# Mutational analysis of a minibinder against a bacterial glycosyltransferase

Target sequence, from a bacterial glycosyltransferase: MSNQVAAVVVTYNRKAILCQCLAAIHGQTRRPDRIIIMDNGSADGTYEELAAQGLLTADTVFVRFPRTGAPPGPSGRA

Starting binder, 76 residues: DNFNFAGPIPKDDHELDRRIKKKVDEEVDRLSKKKRRRARRRLRRLYRRLRRAADRGDRRRIMRVVAEILLYVLNL

Structure prediction before any mutation:
Amino acid sequence: MSNQVAAVVVTYNRKAILCQCLAAIHGQTRRPDRIIIMDNGSADGTYEELAAQGLLTADTVFVRFPRTGAPPGPSGRA
Amino acid sequence: DNFNFAGPIPKDDHELDRRIKKKVDEEVDRLSKKKRRRARRRLRRLYRRLRRAADRGDRRRIMRVVAEILLYVLNL
């Protein structure tokens, strides 16, 4: 179909690291066509910080997942 | 962006599923009748996988299947 490239990023309560990750992705010469952010229910203001830094571009999809009692590990594995 | 779920964290997997399905249906409804039927067949299989993962409480698989659904829809 398409040769579209997507980056999928999982995050939980690590907004500073996520911002650094997204800034690095945006600086690549071979940037992905889409960025999908899977937020595992952060409570640290993750979305608001990304918006404030202009990191939620038109190519970015942000999805919040419910907290189901899963351990608050970084991105589900660390 | 229509795929931005920045609102409140869903209370459970069923609420998340409803929000995702609503946005996906909006994108699928823009397709021609033939493409829409093909997309809905593929999405039905993906939604069944999502429900099974949710029933097991398999959070990493839930996230993976949601990503698969979104990647599929973005390539329509």
């Amino acid at each position: 179909m398409s040769n579209q490239v997507a980056a999928v990023v999982v995050t939980y309560n690590r907004k500073a690291i996520l911002c650094q990750c997204l800034a690095a992705i945006h600086g690549q010469t071979r940037r992905p066509d889409r960025i999908i952010i899977m937020d595992n229910g952060s409570a640290d203001g993750t979305y608001e910080e990304l918006a404030a830094q202009g990191l939620l571009t038109a190519d970015t999809v942000f999805v919040r997942f419910p907290r189901t009692g899963a351990p608050p590990g970084p991105s589900g594995r660390a | 962006d229509n795929f931005n779920f920045a609102g409140p964290i869903p209370k459970d997997d069923h609420e998340l599923d409803r929000r995702i399905k609503k946005k996906v249906d909006e994108e699928v409804d823009r397709l021609s009748k033939k493409k829409r039927r093909r997309a809905r067949r593929r999405l039905r299989r993906l939604y069944r996988r999502l429900r099974r993962a949710a029933d097991r409480g398999d959070r990493r698989r839930i996230m993976r299947v949601v990503a698969e659904i979104l990647l599929y829809v973005l390539n329509l």

The site was a largely hydrophobic face of the target's strands, including Val8, Ile36, Met38, Val61 and Phe65, bordered by its Arg34, Asn40, Tyr47, Arg64 and Pro66. The binder engaged it mainly through an N-terminal loop and helix 3. All structures and binding outcomes here were computed, not measured. Each design was compared with the parent sequence, the best design up to that point.

## 1. Arg52 to Lys

Arg52, in binder helix 2, had no steady target contact. The predicted effect of mutating it to Lys was neither stronger nor weaker binding. Lys52 also stayed off the target and kept the charge, which probably explained the tolerance, although binder Ile9 lost contact with target Pro66. The mutation was not retained.

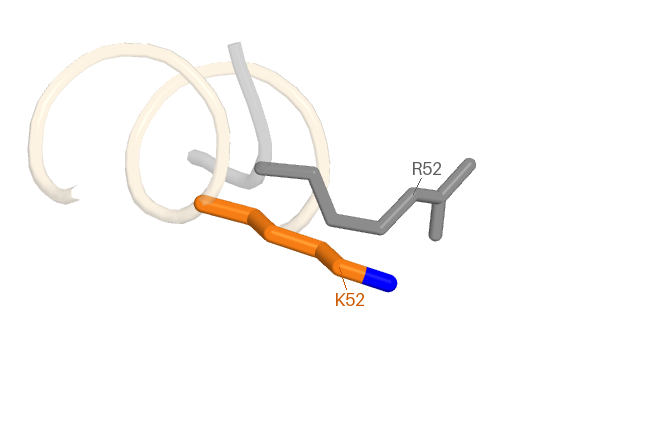
Arg52 to Lys, with the old side chain gray and the new orange; target residues, blue in other close-ups, are too distant to appear. The close-ups each come from a single predicted structure, whose polar contacts are dashed; the text counts only contacts that most of the models share.

## 2. Ala67 to Leu

Ala67, in binder helix 3, only grazed target Val8, Ile36 and Met38. With Leu there, the design was predicted to outperform the parent sequence, and so replaced it. Leu67 packed against all three residues, probably filling hydrophobic space that a methyl group left open.

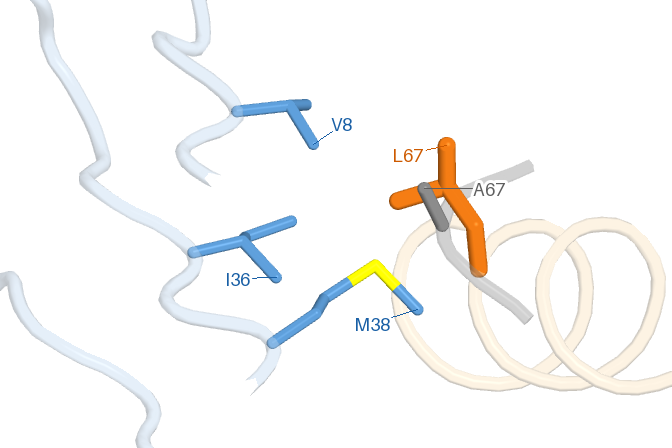
Ala67 to Leu beside target Val8, Ile36 and Met38.

## 3. Arg59 to Trp, Met63 to Leu, Leu71 to Met

In binder helix 3, Arg59 hydrogen-bonded to target Asn40 and the backbone of target Pro66. Met63 contacted target Val10, Met38 and Phe65, and Leu71 met target Ile36. The variant was predicted to bind far less tightly than the parent sequence. It could not be placed reliably. Losing the arginine's hydrogen bonds was one plausible cause, but no mutation was isolated.

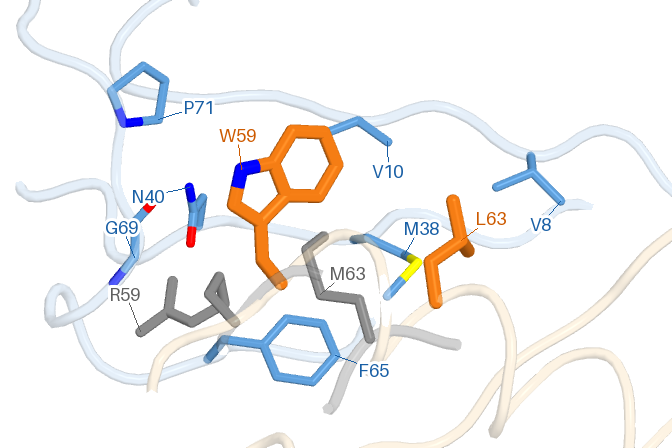
Arg59 to Trp and Met63 to Leu near target Val10, Met38, Asn40 and Phe65.

## 4. Pro10 to Tyr

Pro10, in the binder loop, rested against target Arg64 and Pro66. Predicted affinity fell sharply with Tyr. The new ring only brushed those residues, and binder Gly7 lost its backbone hydrogen bond to target Arg64. Binder Leu16 and Met63 also lost contact with target Pro66 and Val10, respectively. Proline's rigidity had probably held the loop in shape.

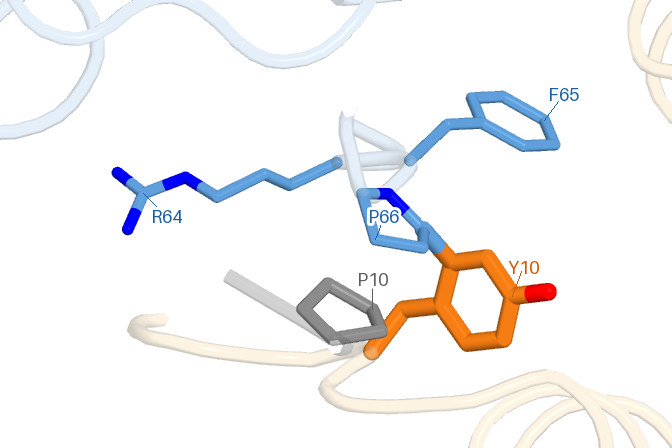
Pro10 to Tyr beside target Arg64, Phe65 and Pro66.

## 5. Arg59 to Val

Here binder Arg59, hydrogen-bonded to target Asn40 and Pro66, was mutated alone. Predicted binding was greatly diminished, and no dependable complex emerged. Valine lacks both the reach and the side-chain donors of arginine, suggesting that these polar contacts anchored helix 3.

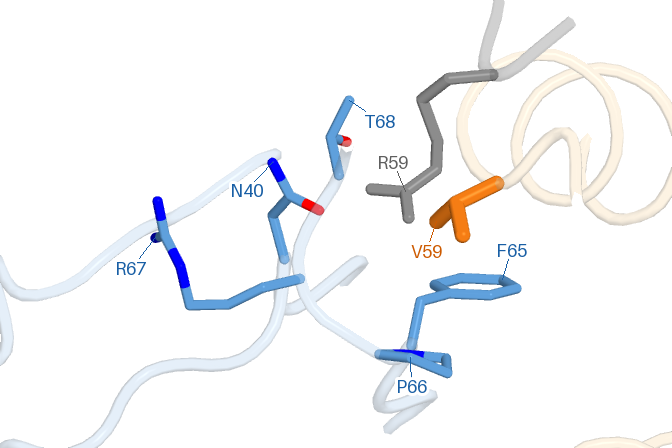
Arg59 to Val near target Asn40, Phe65 and Pro66.

## 6. Asn4 to Asp, Asp13 to Val, Val66 to Leu

Binder Asn4 hydrogen-bonded to target Tyr47, Asp13 skimmed target Pro66, and Val66 lay against target Met38 and Phe65. The predicted effect of the three mutations was much weaker binding. The binding geometry was uncertain, so contacts could not explain the loss.

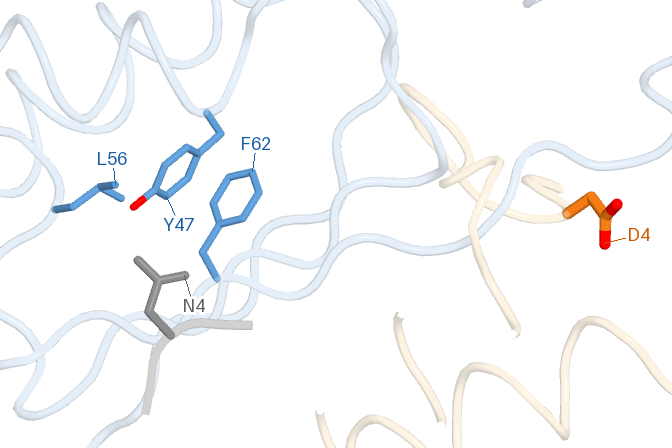
Asn4 to Asp, overlaid on the parent pose, near target Tyr47, Leu56 and Phe62.

## 7. Ile9 to Lys, Pro10 to Lys, Leu67 to Ile

Binder Ile9 and Pro10 both contacted target Arg64, while Leu67 covered target Val8, Ile36 and Met38. Against this design, the parent sequence was predicted to be by far the better binder. The variant had no reliable placement. Two lysines beside a target arginine may have been repulsive, and removing proline may have loosened the loop.

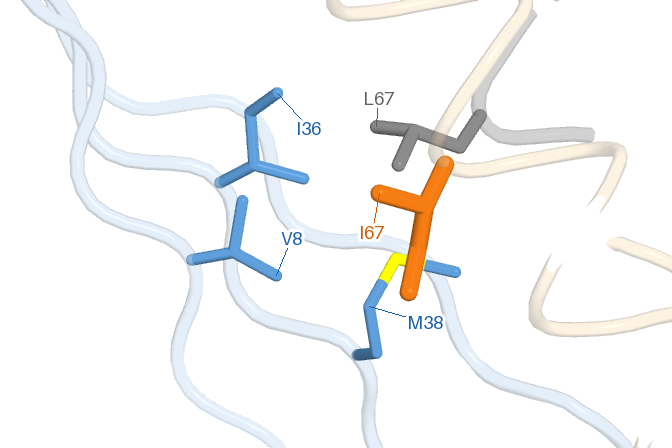
Leu67 to Ile beside target Val8, Ile36 and Met38.

## 8. Pro10 to Ala, Val66 to Ile, Leu74 to Gln

Binder Pro10 met target Arg64 and Pro66, Val66 met target Met38 and Phe65, and Leu74 met target Arg34, Ile36 and Val61. This variant was expected to bind much less tightly. Its orientation was unresolved. A more flexible loop or a polar glutamine on a hydrophobic patch could each have contributed.

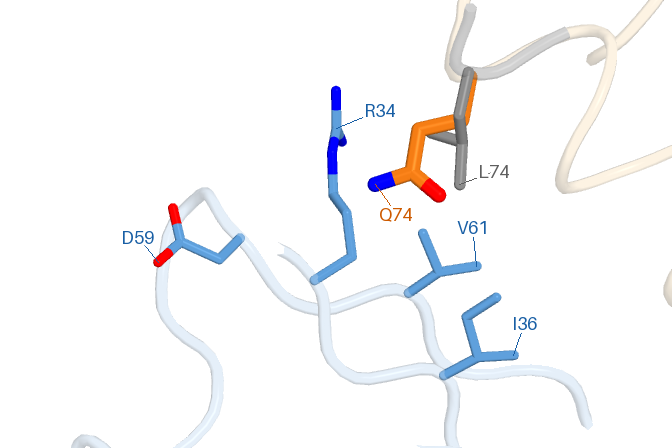
Leu74 to Gln, overlaid on the parent pose, near target Arg34, Ile36 and Val61.

## 9. Gly7 to Ala, Leu67 to Asp, Leu70 to Ile

Binder Gly7 made a backbone hydrogen bond to target Arg64, Leu67 covered target Val8, Ile36 and Met38, and Leu70 touched target Val61. Computed affinity dropped steeply, without a trustworthy pose. Burying a carboxylate among hydrophobic side chains is costly, making Asp67 a reasonable but unproven suspect.

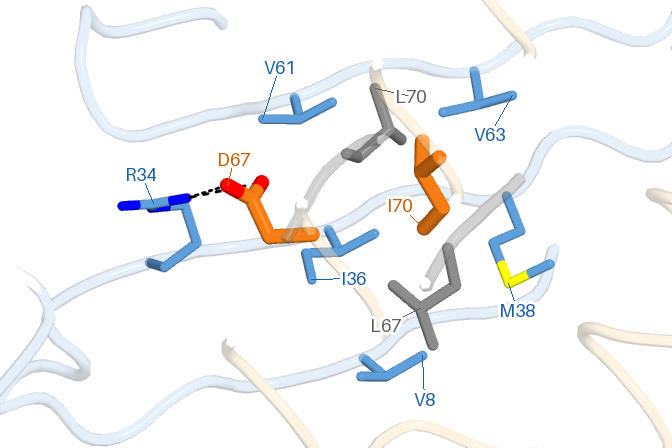
Leu70 to Ile and Leu67 to Asp near target Val8, Ile36, Met38 and Val61.

## 10. Pro10 to Trp

Binder Pro10, adjoining target Arg64 and Pro66, was replaced with Trp. Modelled binding was diminished, though less severely than with Tyr. Trp10 only grazed target Pro66, and binder Gly7, Leu16 and Met63 lost the same contacts as in design 4. Aromatic bulk apparently could not substitute for proline's compact ring.

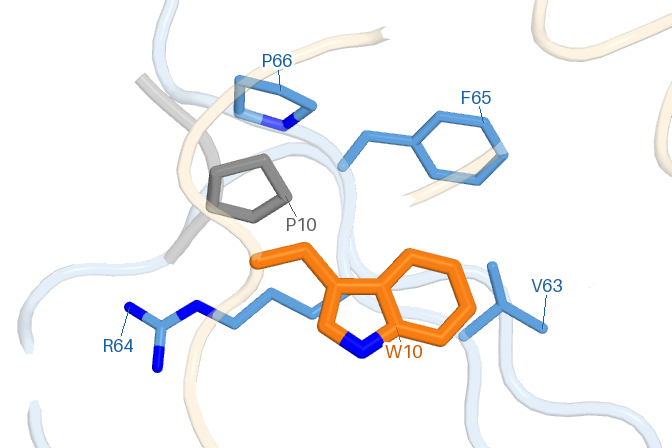
Pro10 to Trp beside target Arg64, Phe65 and Pro66.

## 11. Val66 to Ile

Binder Val66 lay against target Met38 and Phe65. With Ile, binding was expected to be neither stronger nor weaker. Ile66 kept both contacts, and binder Pro10 gained one with target Phe65. The extra carbon seemed to fit without benefit, suggesting that the other mutations drove the loss in design 8. Val66 was kept.

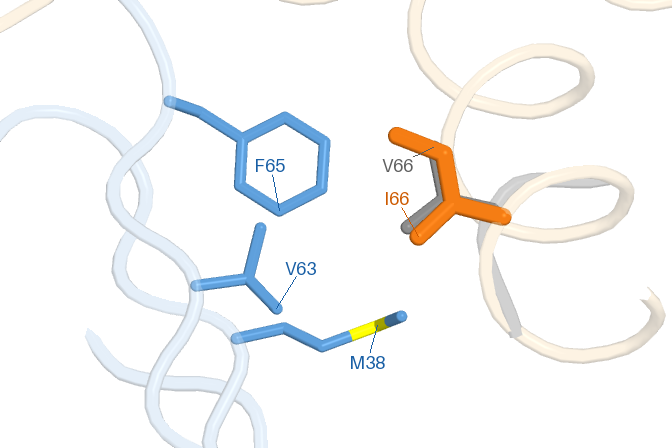
Val66 to Ile beside target Met38, Val63 and Phe65.

## 12. Gly7 to Tyr, Arg59 to Trp, Ile62 to Trp

Binder Gly7 bonded to target Arg64, Arg59 to target Asn40 and Pro66, and Ile62 leaned on target Phe65. The parent sequence was predicted to remain much the better binder. No credible complex was obtained, consistent with the earlier Arg59 replacements, although three large rings may also have crowded the interface.

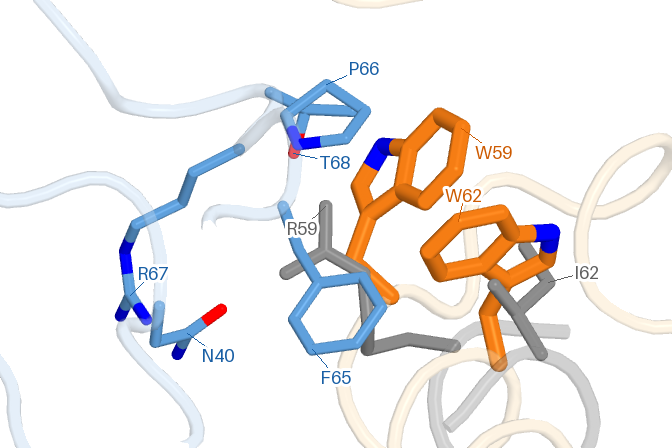
Arg59 to Trp and Ile62 to Trp near target Asn40, Phe65 and Pro66.

## 13. Phe3 to Ile, Asp13 to Phe, Leu67 to Val

Binder Phe3 contacted target Val61, Asp13 skimmed target Pro66, and Leu67 covered target Val8, Ile36 and Met38. The variant was predicted to bind about as tightly as the parent sequence, which was kept. Ile3 preserved its contact, and Phe13 packed against target Pro66 and Pro72. Val67 no longer reached target Ile36, and binder Val66 lost target Phe65. Gains and losses may have cancelled.

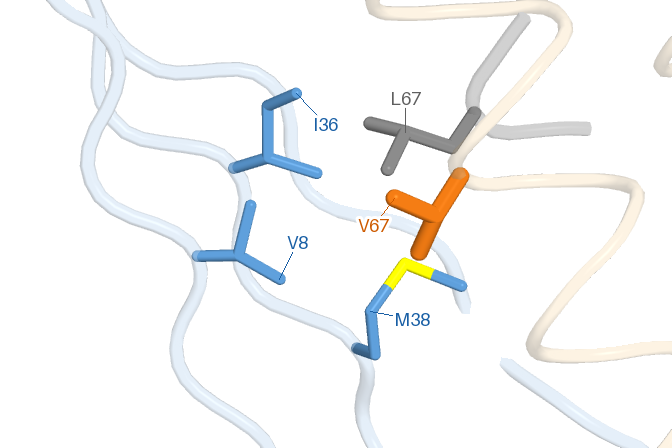
Leu67 to Val beside target Val8, Ile36 and Met38.

## 14. Asp1 to Ser, Phe3 to Leu, Ala54 to Val

Binder Asp1 brushed target Ala58, Phe3 contacted target Val61, and Ala54, in helix 2, had no steady target contact. Predicted affinity rose, and this design became the parent sequence. Leu3 still met target Val61, while Ser1 and Val54 made no steady contact. Binder Ile62 and Met63 lost target Phe65 and Val10, respectively. The contacts did not explain the gain, and no single mutation could be credited.

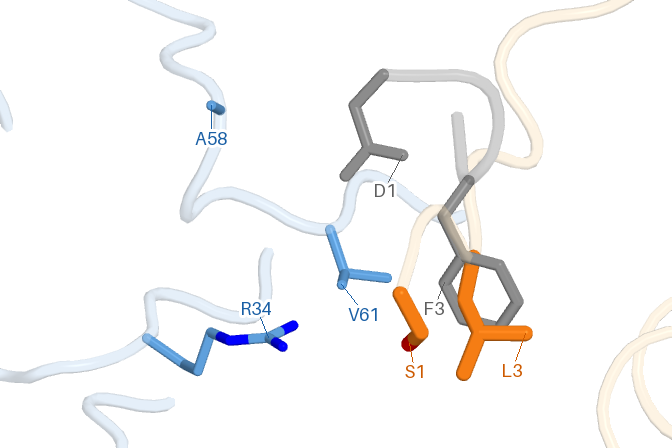
Phe3 to Leu and Asp1 to Ser near target Arg34, Ala58 and Val61.

## 15. Ile9 to Tyr

Ile9, in the binder loop, rested on target Arg64. Modelled binding was essentially unaffected by Tyr, which was not retained. Yet Tyr9 hydrogen-bonded to target Asp39 and the backbone of target Ser42, and packed against target Gly41, Arg64 and Arg67. The cost of stripping water from these polar groups may have offset the added contacts.

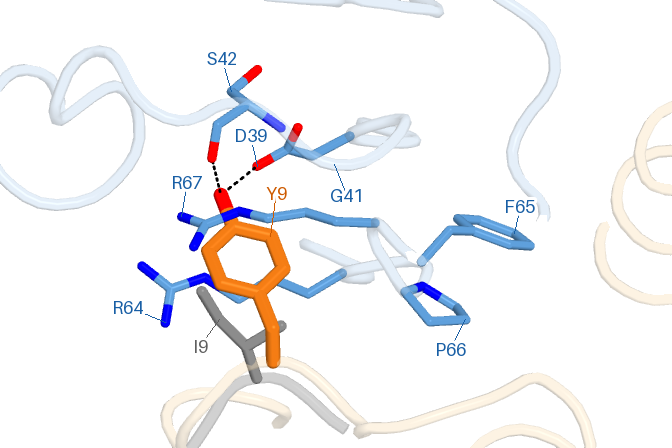
Ile9 to Tyr among target Asp39, Gly41, Ser42, Arg64 and Arg67.

## 16. Ser1 to Asp, Ala6 to Glu, Leu71 to Phe

Binder Ser1 had no steady target contact, Ala6 lay against target Tyr47, and Leu71 met target Ile36. The computed effect of these mutations was far weaker binding. Asp1 grazed target Arg34 and Ala58, and Glu6 scarcely reached target Tyr47. Phe71 added target Val8, while binder Met63 lost target Asn40. A charge replacing a small, close-packed residue may have contributed.

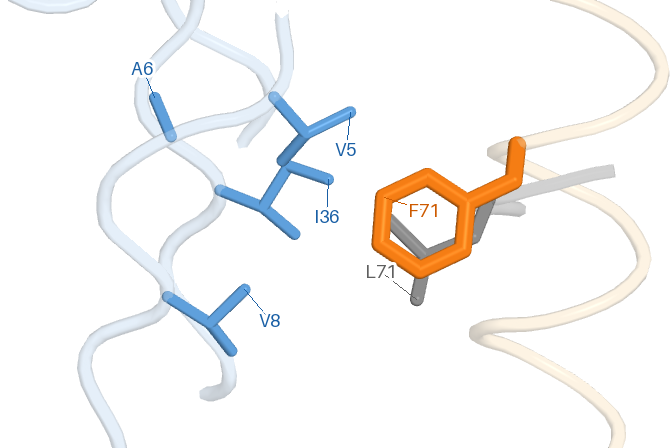
Leu71 to Phe near target Ala6, Val8 and Ile36.

## 17. Leu3 to Ile, Phe5 to Tyr, Asp12 to Tyr

In the binder loop, Leu3 contacted target Val61, Phe5 contacted target Val63, and Asp12 brushed target Pro66. The parent sequence was expected to be much the better binder. The variant could not be positioned with confidence. Ile3 had been compatible with design 13, tentatively implicating one or both tyrosines.

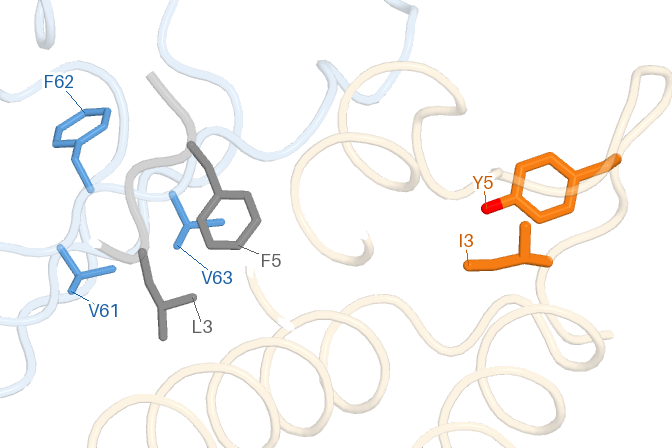
Phe5 to Tyr and Leu3 to Ile, overlaid on the parent pose, near target Val61, Phe62 and Val63.

## 18. Leu3 to Met, Leu67 to Ala, Leu71 to Met

Binder Leu3 met target Val61, Leu67 covered target Val8, Ile36 and Met38, and Leu71 met target Ile36. This variant was predicted to bind less tightly. Met3 kept its contact and Met71 extended to target Gln4, Ala6 and Arg34, but Ala67 only skimmed target Ile36 and Met38. Reopening the space filled in design 2 was the likeliest cause.

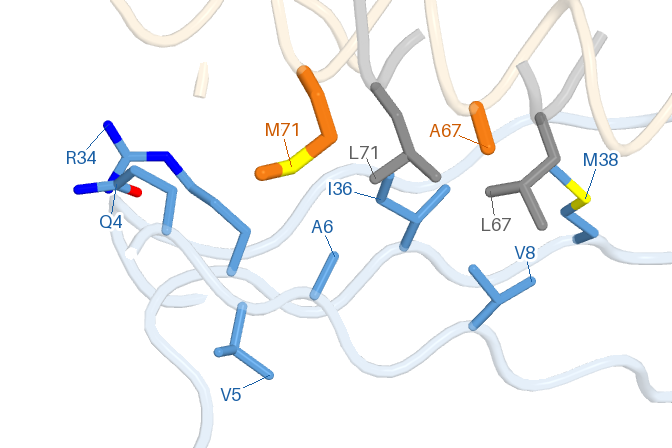
Leu71 to Met and Leu67 to Ala near target Gln4, Val8, Arg34, Ile36 and Met38.

## 19. Pro10 to Gln, Leu16 to Val, Leu67 to Phe

Binder Pro10 contacted target Arg64 and Pro66, Leu16 in helix 1 contacted target Phe65 and Pro66, and Leu67 covered target Val8, Ile36 and Met38. Computed affinity fell sharply. Gln10 only brushed its neighbours, and Val16 lost target Pro66. Phe67 kept its contacts, but binder Leu71 and Leu74 lost target Ile36 and Val61, respectively. Removing proline probably contributed, and the larger Phe67 may have displaced the helix end.

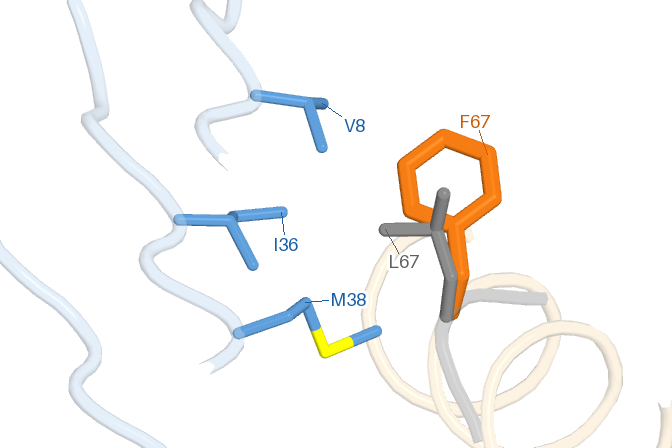
Leu67 to Phe beside target Val8, Ile36 and Met38.

## The best design and the requirements of the site

Design 14 was best overall, combining Ala67 to Leu with Asp1 to Ser, Phe3 to Leu and Ala54 to Val. It had a confidently modelled interface and was predicted to bind far better than the starting binder.

Final sequence: SNLNFAGPIPKDDHELDRRIKKKVDEEVDRLSKKKRRRARRRLRRLYRRLRRAVDRGDRRRIMRVVLEILLYVLNL

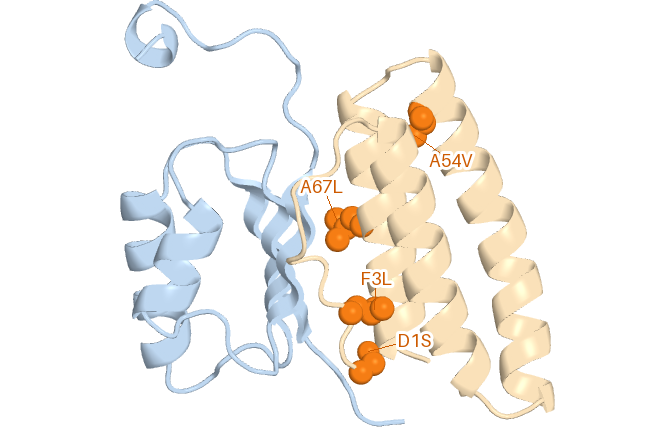
The final complex, with the target pale blue, the binder pale orange and side chains differing from the start as orange spheres.

The predictions favored a hydrophobic face on binder helix 3, comprising Met63, Val or Ile at 66, and leucines at 67, 70, 71 and 74. The clearest predicted gain came from Leu67 filling the space over target Val8, Ile36 and Met38. The predictions also favored binder Arg59 for hydrogen bonding to target Asn40 and Pro66, and binder Pro10 against target Arg64 and Pro66, with the Gly7 backbone bond intact. Nonpolar binder residues at 3, 5, 6 and 16 completed the interface, although their individual contributions were not isolated.

The predictions argued against replacing binder Arg59 or Pro10, or shrinking position 67 to alanine. More tentatively, they disfavored charged or polar side chains at the binder's hydrophobic contacts. Additional contacts alone, as Tyr9 showed, did not ensure stronger predicted binding.